The target is the bacterial ribosomal protein S18 acetylase RimI.

Target sequence: MKVTIESISTDQLDPLQALCIATFTETYGSQNTKSDLENYLETNFNSAQLKKELENPQSEYYFVKVDGAIAGYLKVNVGDAQTEIKEQNGLEIERIYVSRAYQGKKLGQALFEKAMERARFHKTAFLWLGVWDQNTNAIGFYERNGFKTFDTHVFQLGDDMQTDLMMKLELA

Starting nanobody, numbered sequentially along the chain: QVQLVETGGGLVQPGGSLRLSCTASGFTVSSYVMTWYRQAPGKQRELVAVILEDIPILNYTDSVRGRFTISRDNTKNMVYLQMNSLKPEDTAVYYCNVLVYDSWGQGTQVTVSS

Nothing here is measured in the laboratory: every structure and every outcome is a computed prediction.

## Step 1: V100I + D102A

Predicted binding is greatly reduced by V100I + D102A. In the binder's CDR3, Val100 forms a backbone hydrogen bond with Ile70, a strand residue of the target. Ile100 loses this bond and rests on target Ala69, which binder Tyr101 no longer contacts. Ala102 gives up the aspartate's packing on target Pro15, so either edit could contribute.

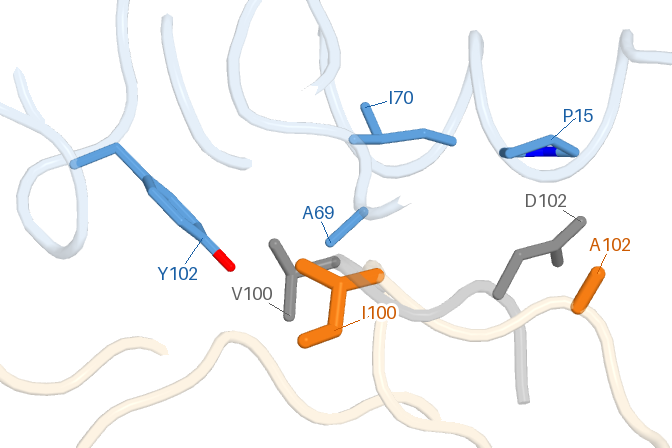
V100I + D102A near target Pro15, Ala69, Ile70 and Tyr102, with old side chains gray, new ones orange and target residues blue. Dashes in these pictures mark polar contacts in a single prediction; the description keeps to bonds found in a majority of the models.

## Step 2: S31Y + I57T + D102H

With S31Y + I57T + D102H, predicted binding is essentially unchanged. Position 31 in CDR1 only grazes target Ala101 either way, and Thr57 in CDR2 keeps a hydrogen bond to target Lys34 that depends on its backbone. His102 leaves target Pro15, suggesting that this contact is dispensable.

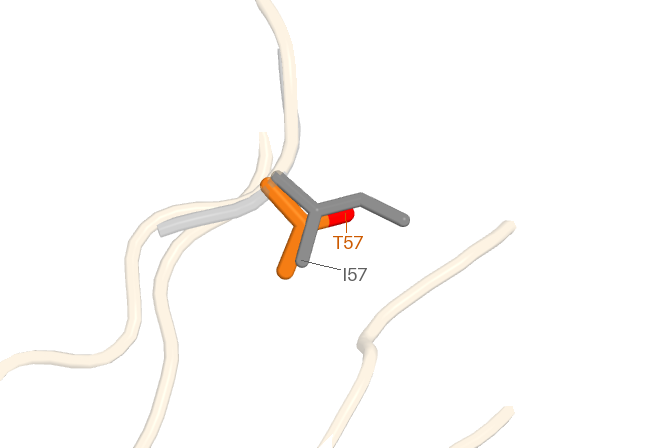
I57T, with no target residue near enough to be drawn.

## Step 3: I57T + D102N

I57T + D102N ranks level with the incumbent, still the starting design. Thr57 now lies against target Thr25 instead of bonding to Lys34, while Asn102, close to aspartate in shape, stays on target Pro15. Added packing elsewhere brings no evident benefit.

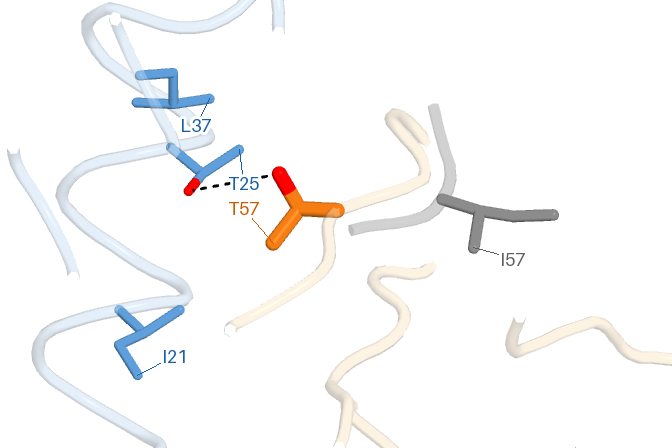
I57T beside target Ile21, Thr25 and Leu37.

## Step 4: L99K + Y101H

Predicted affinity falls sharply with L99K + Y101H. The incumbent's Leu99 sits against Pro15, Ala18 and Leu19, a nonpolar patch on a target helix, and its Tyr101 covers target Ala69. The variant cannot be placed reliably, so its contacts are unknown, but burying a lysine's charge there would plausibly be costly.

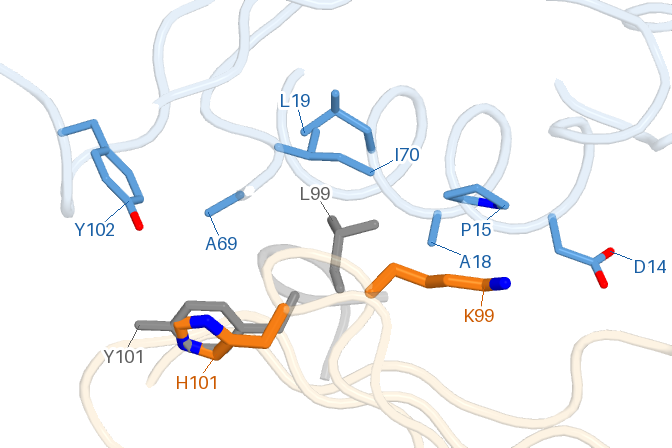
L99K + Y101H laid onto the earlier design's pose, near target Pro15, Ala18, Leu19 and Ala69.

## Step 5: Y32E + V100A

Y32E + V100A outperforms the incumbent in silico and replaces it. Binder Tyr32 has no stable contact, and Glu32 merely brushes target Tyr102. Ala100 preserves the backbone bond to target Ile70. A smaller side chain may ease that pairing, but the contacts hardly change and neither edit is isolated.

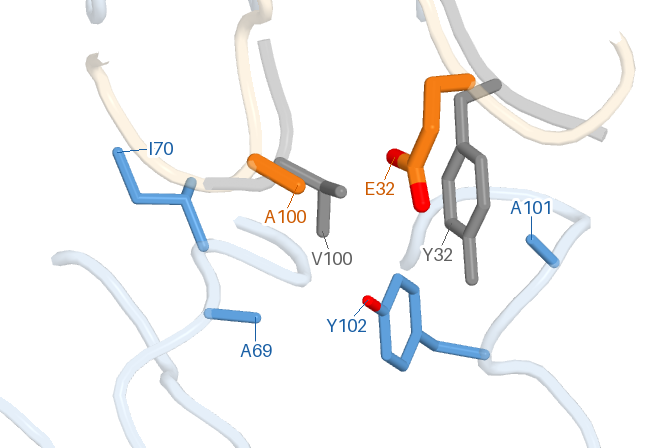
Y32E + V100A near target Ala69, Ile70, Ala101 and Tyr102.

## Step 6: V33F + L99I + Y101R

The variant V33F + L99I + Y101R ranks worse. Phe33 in CDR1 extends the valine's contact with target Ala22 to Leu19. However, Ile99 keeps target Ala18 and Leu19 while losing Pro15, and Arg101 only skims the Ala69 that tyrosine covers. Poorer nonpolar packing by CDR3 is one likely cause.

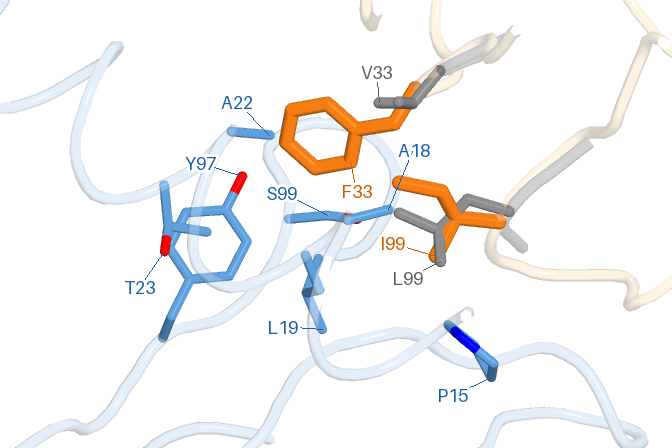
V33F and L99I near target Pro15, Ala18, Leu19 and Ala22.

## Step 7: E32V + I57F + A100P

E32V + I57F + A100P leaves predicted affinity about where it was. Val32 makes no lasting contact, and Phe57, like the isoleucine, barely reaches the target. Pro100 retains the backbone bond to target Ile70 and adds packing on Ala69, Ile70 and Tyr102, perhaps offsetting binder Tyr101's departure from Ala69. The incumbent stays.

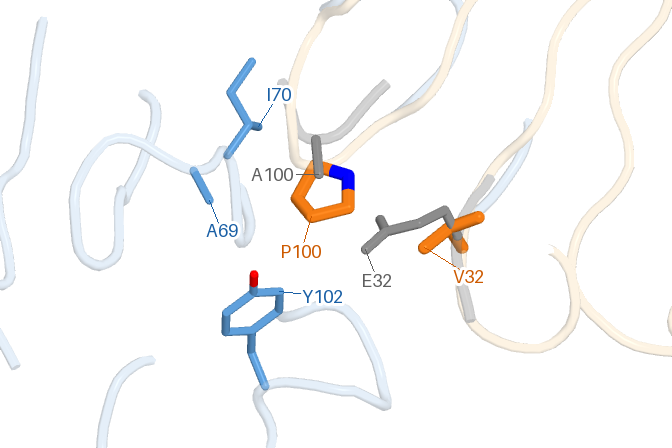
E32V + A100P with target Ala69, Ile70 and Tyr102.

## Step 8: D54Q + N59Y + A100I

Predicted binding is reduced with D54Q + N59Y + A100I. Position 54 remains marginal to target Arg100, while Tyr59 gains packing on target Ile21, Leu41 and Glu42 that the asparagine lacks. Ile100 keeps its backbone bond this time but again takes target Ala69 from binder Tyr101. The echo of step 1 suggests that isoleucine fits poorly here.

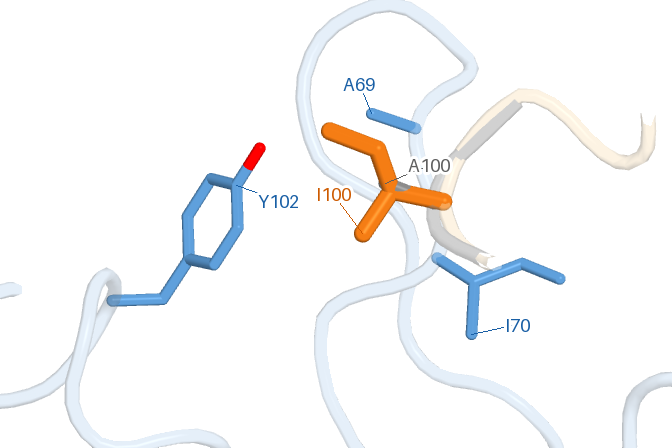
A100I beside target Ala69, Ile70 and Tyr102.

## Step 9: V50T + D54E + L99N

V50T + D54E + L99N underperforms by a wide margin in silico. In CDR2, Thr50 settles more closely on target Ile21, and Glu54 loses a faint contact with target Arg100. Polar Asn99 only grazes the helix patch that leucine covers, which is probably the greater loss.

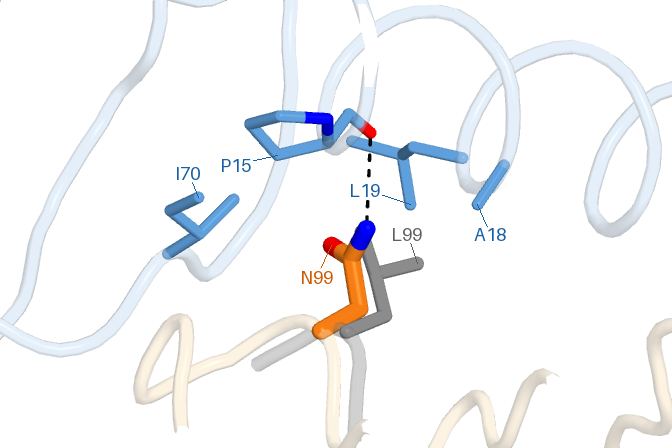
L99N near target Pro15, Ala18, Leu19 and Ile70.

## Step 10: S31D + D102N

S31D + D102N makes no appreciable difference to predicted binding. Asp31 is as peripheral to target Ala101 as the serine, and Asn102 maintains the packing on target Pro15. That contact appears not to need a negative charge.

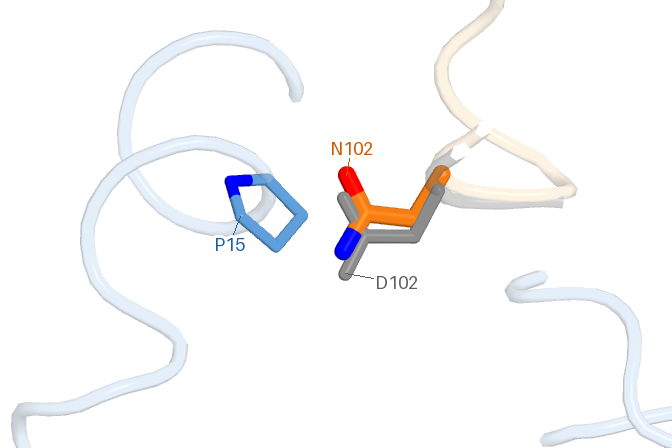
D102N next to target Pro15.

## Step 11: N59S + A100P + Y101S

Predicted affinity falls with N59S + A100P + Y101S. Position 59 has no stable contact before or after, and Pro100 again holds the backbone bond to target Ile70. Ser101 loses the tyrosine's contact with target Ala69. Because proline is tolerated in step 7, suspicion falls on removing the ring, although that step also shows its Ala69 contact can be spared.

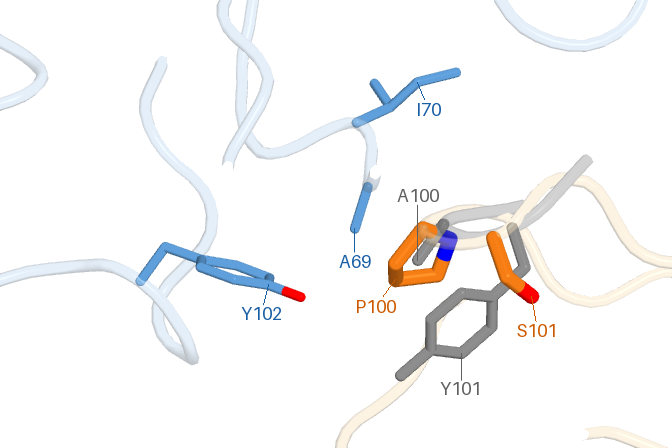
A100P + Y101S near target Ala69, Ile70 and Tyr102.

## Step 12: L99V + A100L

The pair L99V + A100L ranks far worse. The shorter Val99 reaches target Pro15 and Leu19 but not Ala18. Leu100 leans on target Tyr102 and loses the backbone bond to Ile70, while binder residues 101 and 102 also shed their packing. Nonpolar character alone seems insufficient without the matching shape.

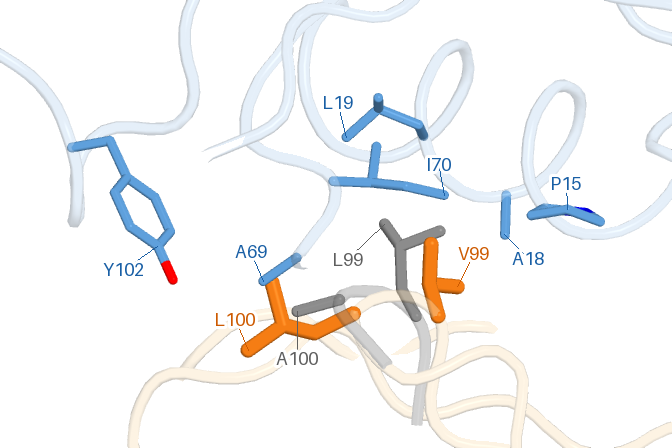
L99V + A100L near target Pro15, Ala18, Leu19, Ile70 and Tyr102.

## Step 13: I55G + L58I + D102N

Predicted binding is improved by I55G + L58I + D102N, which becomes the incumbent. Gly55 surrenders the isoleucine's packing on target Thr25 and Glu26. Whereas Leu58 only skims target Lys34 and Glu38, Ile58 nestles against Ile21, Thr25 and Leu41, a largely nonpolar surface suited to it. Asn102 stays on target Pro15, as in the neutral steps 3 and 10. The gain therefore probably arises in CDR2, where a flexible glycine may help seat the isoleucine.

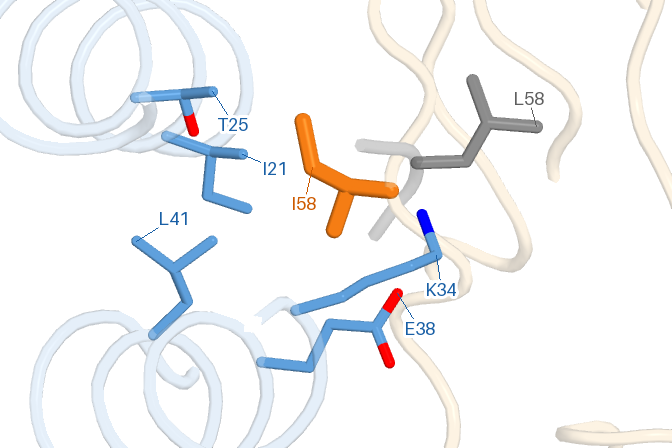
L58I among target Ile21, Thr25, Lys34, Glu38 and Leu41.

## Step 14: L99S + A100S + Y101S

With L99S + A100S + Y101S, predicted affinity drops steeply. The incumbent's Leu99 now packs against target Ala18, Leu19 and Ile70, whereas Ser99 makes only glancing contacts, and Ser101 leaves target Ala69. Ser100 retains the backbone bond to target Ile70, which apparently cannot compensate for the missing nonpolar surface.

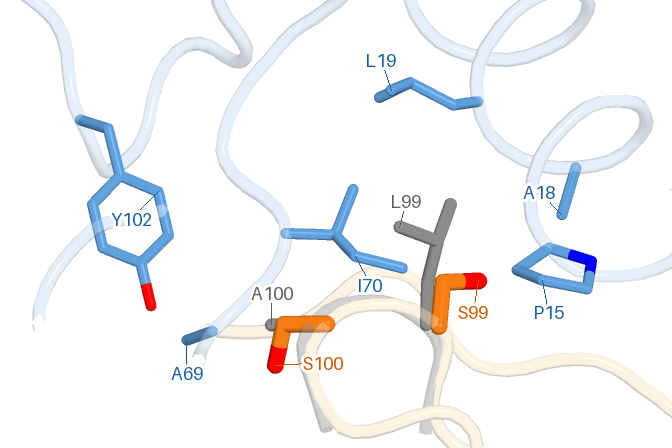
L99S and A100S near target Pro15, Ala18, Leu19 and Ile70.

## Step 15: T35W + D54G

T35W + D54G ranks far below the incumbent. In CDR1, Thr35 scarcely meets target Ala18, while Trp35 presses on Asp14, Pro15 and Ala18. Gly54 removes the salt bridge that Asp54 makes with target Arg100 in this incumbent. Crowding by the large ring, the lost charge pair, or both could be responsible.

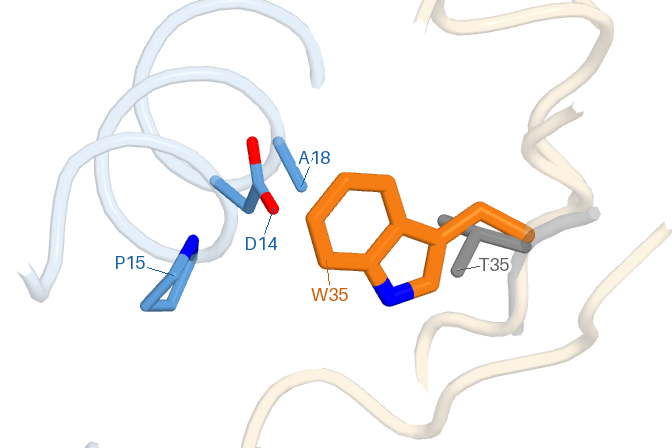
T35W against target Asp14, Pro15 and Ala18.

## Step 16: V33I + P56S + I57S

Predicted binding holds steady with V33I + P56S + I57S, and the incumbent is kept. Ile33 rests on target Ala22 as valine does, and position 56 remains out of contact. Ser57 preserves the backbone bond to target Lys34, consistent with this side chain mattering little.

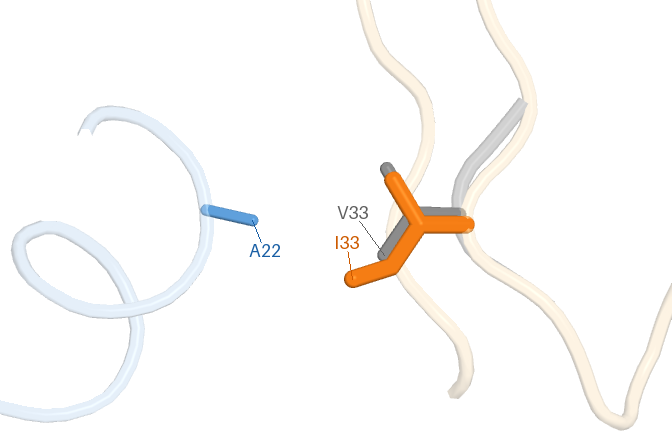
V33I beside target Ala22.

## Step 17: L52Y + L99F + A100G

L52Y + L99F + A100G underperforms severely in silico. In the incumbent, Leu52 packs on target Ala22 and Thr25, Leu99 covers its nonpolar patch, and Ala100 pairs with target Ile70. No trustworthy binding geometry emerges for the variant. The aromatic rings may be too bulky, or glycine may loosen CDR3, but no contacts are available to decide.

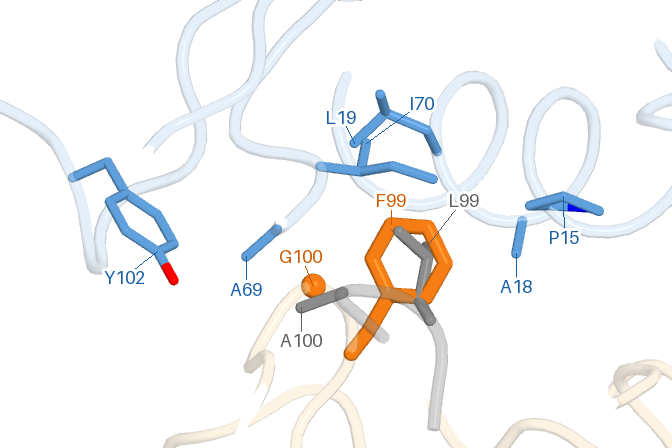
L99F and A100G near target Ala18, Leu19, Ala69 and Ile70.

## What the target asks of a binder

The best design is that of step 13, which carries Y32E + I55G + L58I + V100A + D102N. It ranks far better than the start, and its interface is predicted with confidence.

Final sequence: QVQLVETGGGLVQPGGSLRLSCTASGFTVSSEVMTWYRQAPGKQRELVAVILEDGPIINYTDSVRGRFTISRDNTKNMVYLQMNSLKPEDTAVYYCNVLAYNSWGQGTQVTVSS

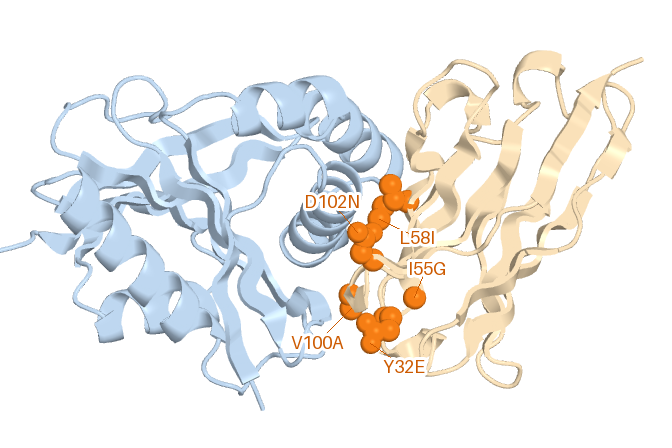
The final complex, with the target pale blue, the binder pale orange and side chains that differ from the start as orange spheres.

In CDR3, the predictions favor leucine at 99, against target Ala18, Leu19 and Ile70. Every variant that replaces it does worse, although each carries other edits. Position 100 appears to want a compact residue, alanine or possibly proline, that preserves the backbone bond to target Ile70. Tyrosine is favored at 101, beside target Ala69.

Along the target's helices, the predictions favor medium-sized aliphatic side chains: valine or isoleucine at binder position 33 on Ala22, Leu52 on Ala22 and Thr25, and Ile58, accompanied by Gly55, on Ile21, Thr25 and Leu41. Binder Asp54 pairs with target Arg100. The framework, never edited, adds Tyr37 and Arg45 at target Asp14, Tyr60 across target Gln17, Ile21 and Leu41, and Arg65 in salt bridges with target Glu38 and Glu42.

Binder positions 31, 32, 56, 57 and 102 appear tolerant. The predictions argue against polar, charged or differently shaped residues at 99, isoleucine or leucine at 100, loss of the ring at 101 and, less certainly, large aromatics at 35 or 52.